Biochemist: The target is a bacterial DUF4347 domain-containing protein, possibly just one domain of it: MIIVCTTDQNIVQYAQSQGSGAAQWGNVNVLAAANNLAGTIAQLQPNEPLCLCAHGNNSEIGDDNAQGWGWTYSQIATILAANVPAGFSTVLIYACATNVANFSAALAVELENNQALNGLWCYGWNTPLDIGTAYPAPANLANQVALQGSQVNFS

The starting design is a 68-residue minibinder: QMSPKKYRRRKQVMMNVYKDYVEEMREGGPLMSPKRRERLFRNFVEDFMRQLRFFLEGLGMTLEELLQ

Here is the predicted structure of the unmutated complex.
Amino acid sequence: MIIVCTTDQNIVQYAQSQGSGAAQWGNVNVLAAANNLAGTIAQLQPNEPLCLCAHGNNSEIGDDNAQGWGWTYSQIATILAANVPAGFSTVLIYACATNVANFSAALAVELENNQALNGLWCYGWNTPLDIGTAYPAPANLANQVALQGSQVNFS
Amino acid sequence: QMSPKKYRRRKQVMMNVYKDYVEEMREGGPLMSPKRRERLFRNFVEDFMRQLRFFLEGLGMTLEELLQ
């Protein structure tokens, strides 16, 4: 599943385009409103990987303006823990920011501290991401040099 | 009790919050809007303090104990 967590039509159109690679994730869900995120996540099938696609920075994903949508990694952690099905094991943060791997690592630390979603892999880019970058195959995330994975309750 | 691997990850995440803030401020430069500058600073403070709390909790400490 891809969830487009932004109102930016360039991001929406790229996720829906042929050749983006987004179809490898199954359905592309474009949010009509910010409060639809929890209900959309709840539609995940057991063991289905999730990609959250948005603008981002070191603390938030969503829109690139102050009046737009925004979720912190703490808010994403809360939404995931409350809504994902059994066997949920993979989330990719696809955000055009310098710090997406750090956002995904902070998400994993939040979930670890809250003792939620043990074993979840949180992925993000360890380099700046151009929105025109192809979506990686969900089966190949661990093999992508540009991605960094952080596992919840990694011990 | 926090494993050495979990300790290193929490420390690295906390330090990356600062590094990422500095890089975003540098990339925005003098043309960054006052509203964007304020949003970035507020988010940085909130994130750094949250990661610091996680780091200290892993050591059996609280932020309040550190600031006393």

Where do they meet?

Structural biologist: The binder's first helix lies along the target helix bearing Asn102, Ala105, Ala106, Val109 and Glu112. Its second helix reaches the target's Glu110, Tyr73 and the loop around Ser59 and Glu60. Every structure and binding effect here is computed, not measured.

Biochemist: Round one edits the binder's first helix, with Arg10Ala. What happens?

Structural biologist: Predicted affinity is lower. Arg10 rests against the target's Val109 and forms a salt bridge with Glu112. Alanine is too short and uncharged to replace it, and no reliable pose emerges.

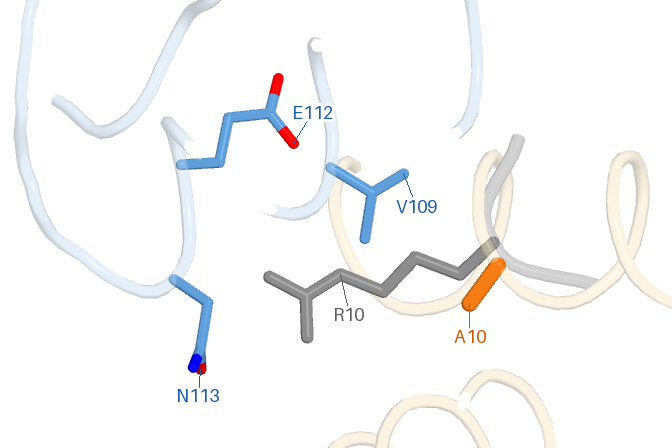
Arg10Ala near the target's Val109 and Glu112, with the old side chain gray, the new one orange and target residues blue. In every panel, a dashed line is a polar contact in that particular model; the text counts only contacts that most of the models share.

Biochemist: And Lys6His, one turn earlier?

Structural biologist: It also lowers predicted affinity. Lys6 touches the target's Asn153 and pairs with Glu112. The variant's placement is uncertain, but a shorter, mostly neutral histidine would struggle to keep that pairing.

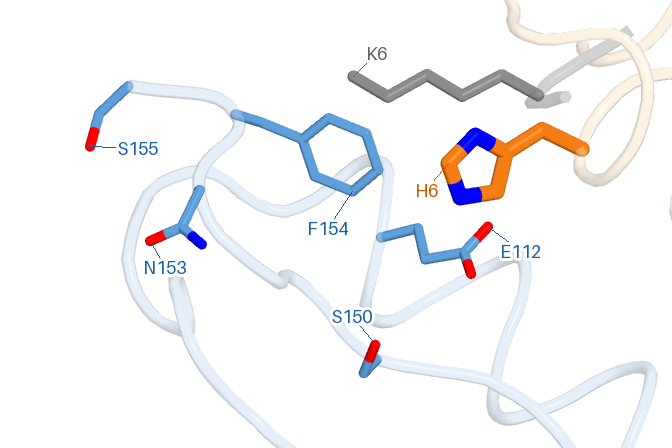
Lys6His near the target's Glu112 and Asn153.

Biochemist: What about Phe54Arg, in the second helix?

Structural biologist: Predicted affinity drops. The ring covers the target's Val109, Glu110 and Asn113. Arginine might seem suited to the glutamate, but it yields no dependable pose, suggesting that nonpolar packing matters more here.

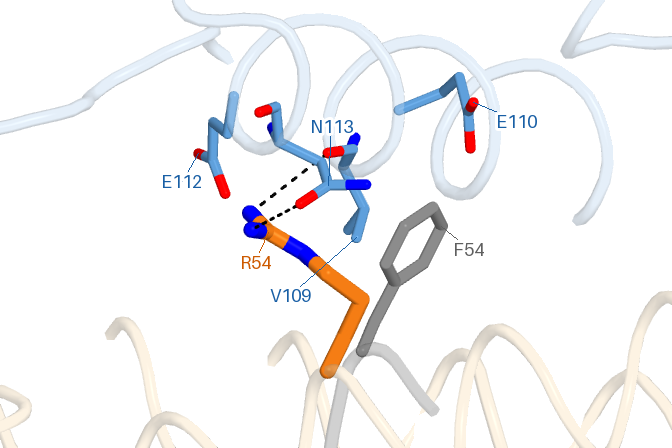
Phe54Arg near the target's Val109, Glu110 and Asn113.

Biochemist: And Arg50Leu?

Structural biologist: Lower predicted affinity, with the pose unresolved. Arg50 leans on the target's Tyr73 and forms a salt bridge with Glu110, which leucine cannot do.

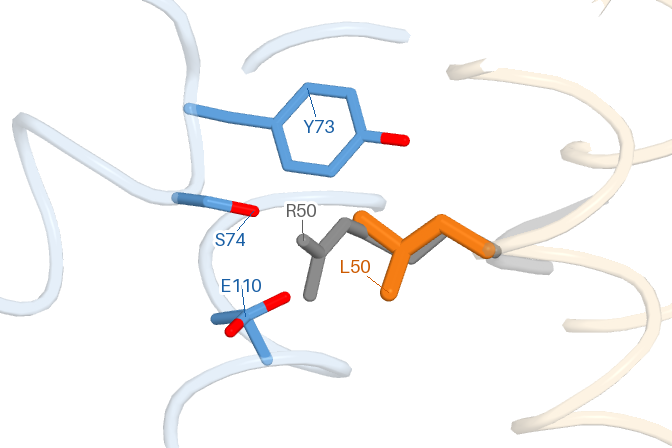
Arg50Leu near the target's Tyr73 and Glu110.

Biochemist: How does Asn16Gln fare, in the first helix?

Structural biologist: Predicted affinity falls. Asn16 nestles against the target's Asn102 and hydrogen-bonds to it. An extra methylene may push the amide out of register, though the model is too uncertain to show that.

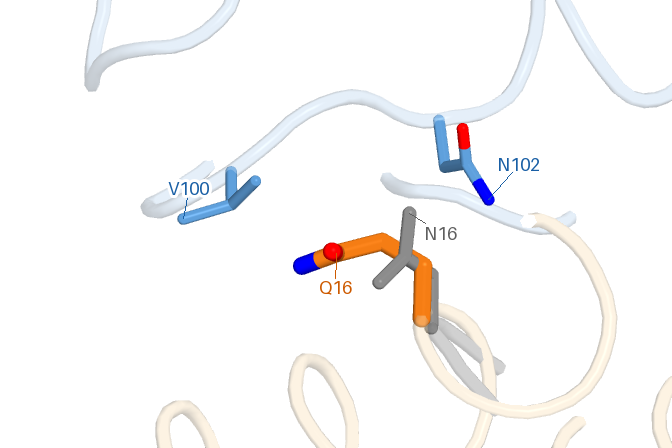
Asn16Gln near the target's Asn102.

Biochemist: And Val13Ala?

Structural biologist: That reduces predicted affinity and leaves the binding mode unclear. Val13 fits against the target's Ala105 and Ala106, so removing its branches probably leaves a gap.

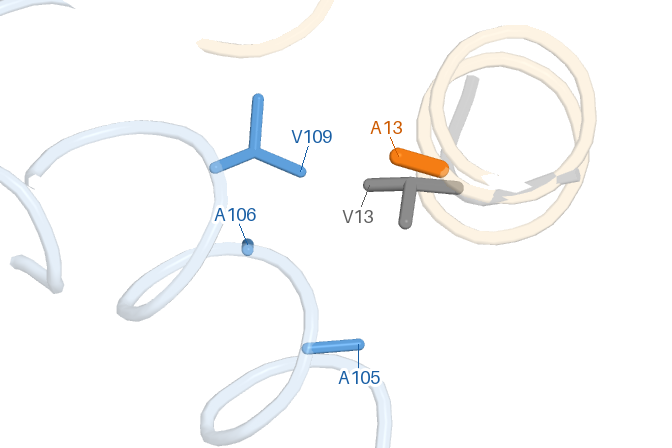
Val13Ala near the target's Ala105 and Ala106.

Biochemist: What does Asp47Leu do in the second helix?

Structural biologist: Predicted affinity is much higher, making this the best design so far. Aspartate touches the target's Ser59 and Tyr73 and hydrogen-bonds to the tyrosine. Leucine gives up that bond but packs against both and Thr72, probably sparing the cost of burying a charge. Nearby, the binder's Gln51 switches its hydrogen bond from Tyr73 to the target's Glu110.

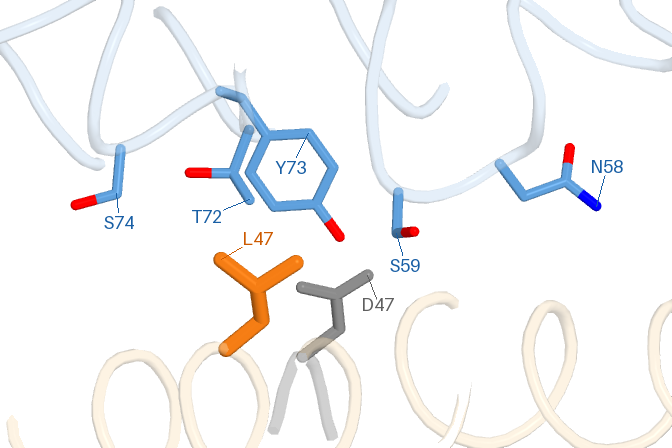
Asp47Leu near the target's Ser59, Thr72 and Tyr73.

Biochemist: On top of Leu47, what about Gln51Phe?

Structural biologist: Predicted affinity is far lower, and no trustworthy pose remains. Phenylalanine cannot make the hydrogen bond to the target's Glu110, and its bulk may crowd the interface.

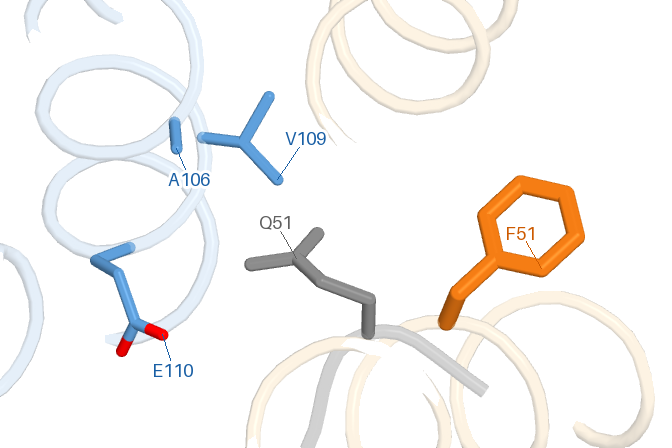
Gln51Phe near the target's Val109 and Glu110, with the variant laid onto the earlier pose.

Biochemist: And Arg36Lys, earlier in that helix?

Structural biologist: Predicted affinity rises, so Lys36 is carried forward. Either side chain only grazes the target's Asp64 and Ala66, so local contacts don't explain the gain. Elsewhere, the binder's Glu24 gains a hydrogen bond to the target's Asn58 backbone, and the binder's Asn43 settles against Ser59.

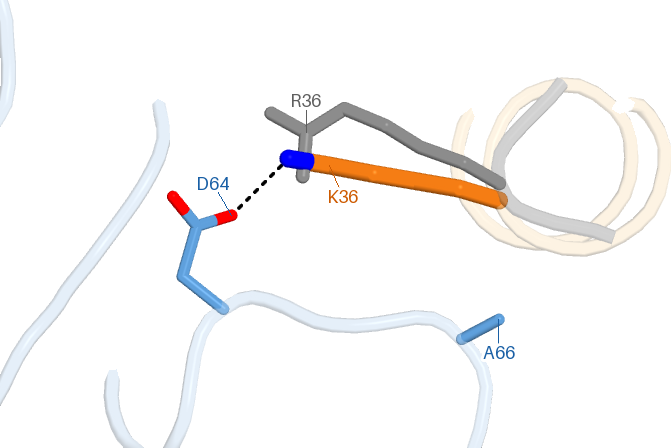
Arg36Lys near the target's Asp64 and Ala66.

Biochemist: What comes of Leu47Phe?

Structural biologist: Predicted affinity is lower than with leucine. The ring keeps the target's Tyr73 but trades Ser59 and Thr72 for Val109 and Glu110. The pose shifts, and the binder's Arg39 and Asn43 lose hydrogen bonds to the target's loops. Phenylalanine seems too large for leucine's niche.

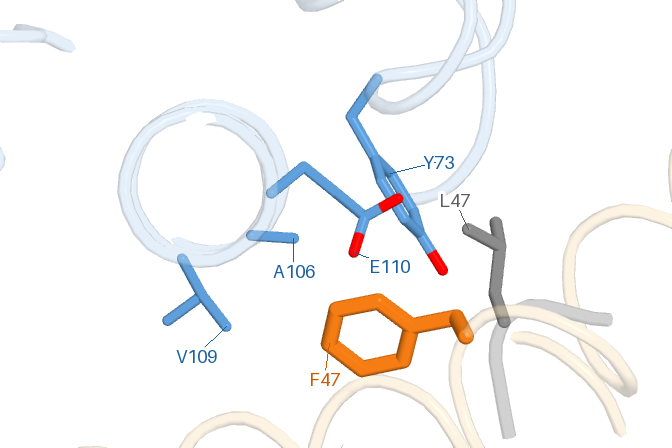
Leu47Phe near the target's Tyr73, Val109 and Glu110, with the old binder laid onto the new pose.

Biochemist: Back in the first helix, Lys6Glu?

Structural biologist: Predicted affinity falls sharply. In the best design so far, Lys6 rests on the target's Asn153. Glutamate puts a negative charge close to the target's Glu112, and the two probably repel.

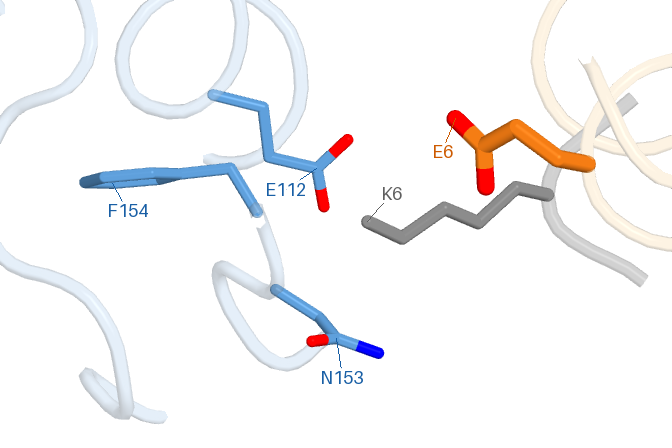
Lys6Glu near the target's Glu112 and Asn153.

Biochemist: And Leu47Glu?

Structural biologist: Much lower predicted affinity, with no credible placement. Like the original aspartate, it probably forces a charge against the target's Ser59, Thr72 and Tyr73, where leucine packs comfortably.

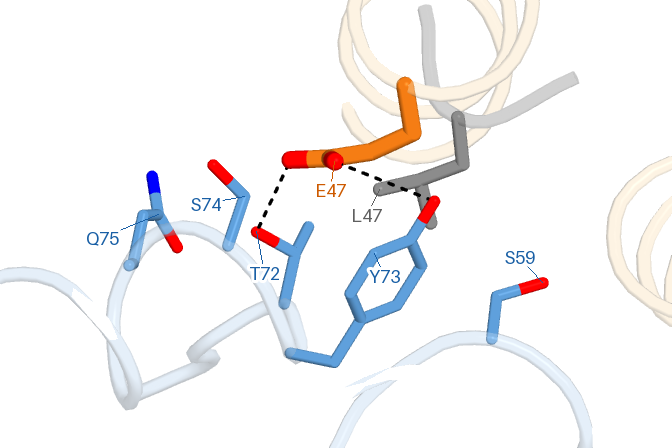
Leu47Glu near the target's Ser59, Thr72 and Tyr73.

Biochemist: What about Arg9Phe, in the first helix?

Structural biologist: Predicted affinity is higher, and Phe9 joins Leu47 and Lys36. Arginine pairs with the target's Glu112 and hydrogen-bonds to the Gln151 backbone. The ring instead lies among the target's Ala105, Val109, Ser150 and Phe154, a largely nonpolar patch that seems to suit it. Meanwhile the binder's Lys6 regains its salt bridge with Glu112 and bonds to the Phe154 backbone.

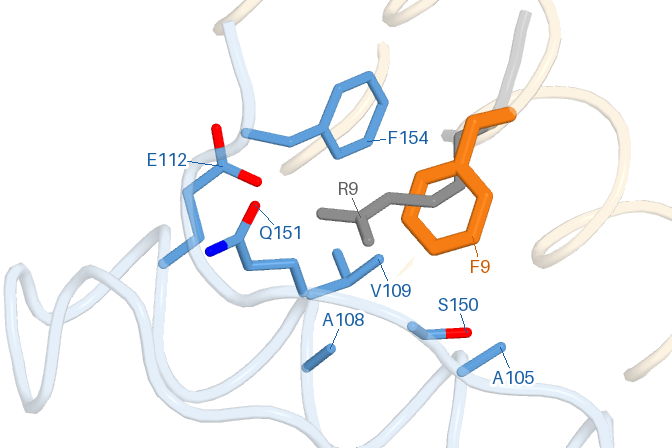
Arg9Phe near the target's Ala105, Val109, Glu112, Ser150 and Phe154.

Biochemist: Next door, Arg10Met?

Structural biologist: That brings a large drop in predicted affinity. The salt bridge to the target's Glu112 disappears, and methionine finds no lasting contact. Since alanine also does poorly here, the charge appears to matter beyond length alone.

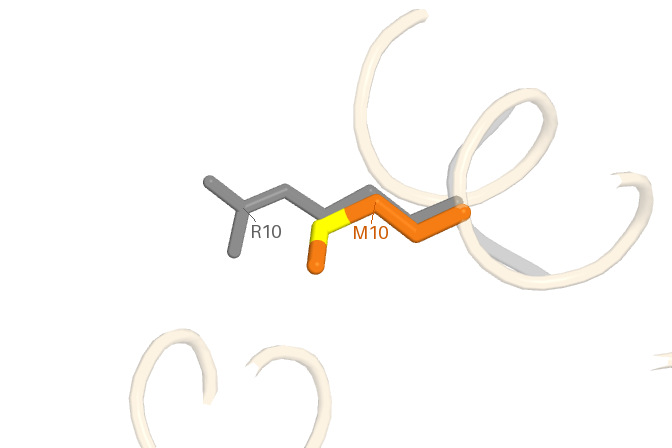
Arg10Met, with the old binder laid onto the new pose and no target residue close enough to be drawn.

Biochemist: How does Leu47Asn do?

Structural biologist: Predicted affinity is far lower. Asparagine keeps the target's Tyr73 but loses Ser59 and Thr72. It is neutral and close to leucine in size, so this spot seems to need nonpolar character as well as the absence of charge.

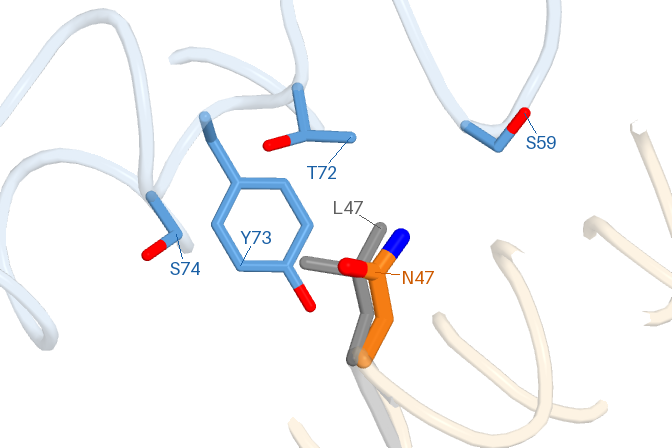
Leu47Asn near the target's Ser59, Thr72 and Tyr73.

Biochemist: And Phe9Leu?

Structural biologist: Predicted affinity declines steeply. Leucine reaches only the target's Val109, losing Ala105, Ser150 and Phe154, and the binder's Lys5 and Lys6 lose contacts with Phe154. The broad ring is probably needed to span this patch.

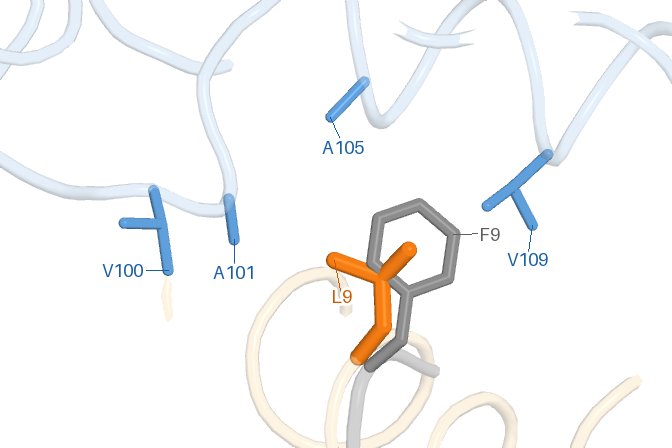
Phe9Leu near the target's Ala105 and Val109, with the old binder laid onto the new pose.

Biochemist: What about Lys5Arg, near the start of that helix?

Structural biologist: Predicted affinity is essentially unchanged, so Lys5 stays. Both side chains lie against the target's Phe154. Arginine adds a hydrogen bond to the Ser155 backbone, which may be worth little at the end of the chain.

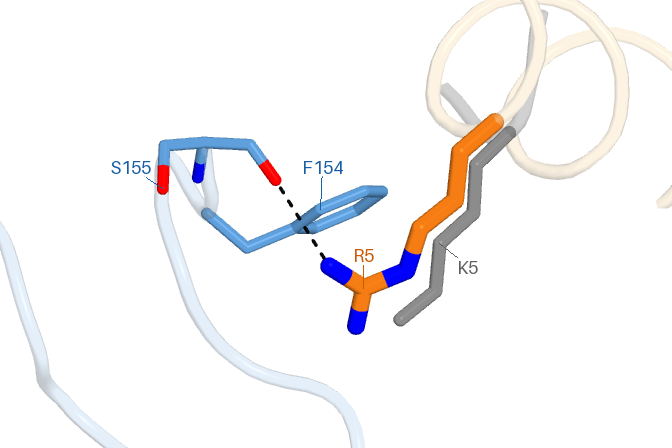
Lys5Arg near the target's Phe154 and Ser155.

Biochemist: And Val13Phe?

Structural biologist: Predicted affinity is much lower, and the pose is no longer well defined. Valine by now touches the target's Ala105, Ala106 and Val109. Taken with the alanine result, this suggests a snug space with no room for a ring.

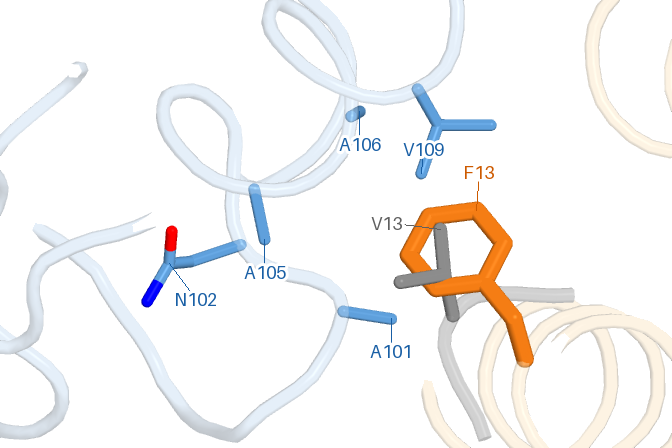
Val13Phe near the target's Ala105, Ala106 and Val109.

Biochemist: What does Tyr21Leu do, further along the first helix?

Structural biologist: It lowers predicted affinity. Tyrosine has no consistent contact with the target, whereas leucine touches Ser59. However, the binder's Lys36 loses a salt bridge with the target's Asp64, and the binder's Arg39 loses a bond to the Asn65 backbone. Tyrosine may help position the binder's helices, but that is an inference.

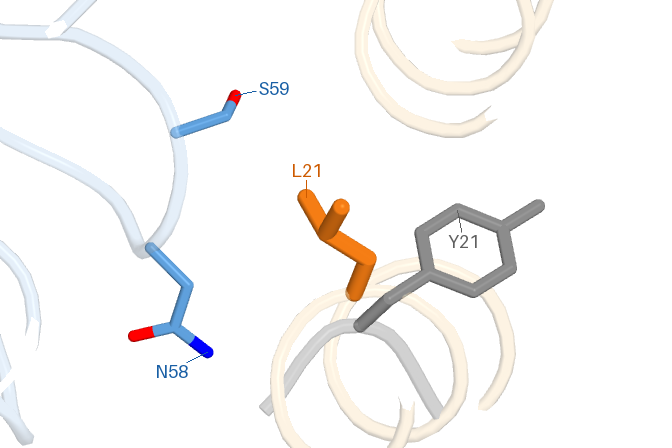
Tyr21Leu near the target's Asn58 and Ser59.

Biochemist: Which design is best overall?

Structural biologist: The one with Asp47Leu, Arg36Lys and Arg9Phe, which has a confidently modelled interface and far higher predicted affinity than the start: QMSPKKYRFRKQVMMNVYKDYVEEMREGGPLMSPKKRERLFRNFVELFMRQLRFFLEGLGMTLEELLQ

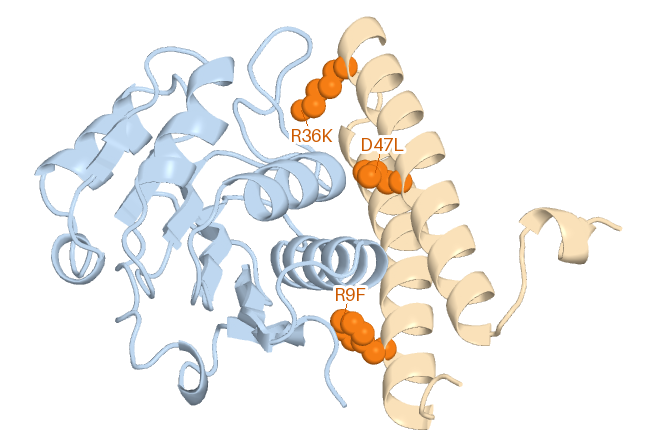
The final complex, with the target pale blue, the binder pale orange and the side chains changed by Arg9Phe, Arg36Lys and Asp47Leu as orange spheres.

Biochemist: So what does this target want from a binder?

Structural biologist: The predictions favor nonpolar side chains sized to each patch. That means phenylalanine at binder position 9 between the target's Val109 and Phe154, valine at 13 against Ala105 and Ala106, leucine at 47 against Ser59, Thr72 and Tyr73, and phenylalanine at 54 over Val109.

Around these they favor positive charges, with the binder's Lys6 and Arg10 facing the target's Glu112, Arg50 facing Glu110, and Lys36 near Asp64. The binder's Asn16, Tyr21 and Gln51 each do better than the one replacement tried, while position 5 accepts lysine or arginine.

They disfavor an acid near the target's Glu112 and, on the binder, neutral residues at 6, 10 or 50, polar residues at 47, rings at 13, 47 or 51, and shrinking Phe9 or Val13.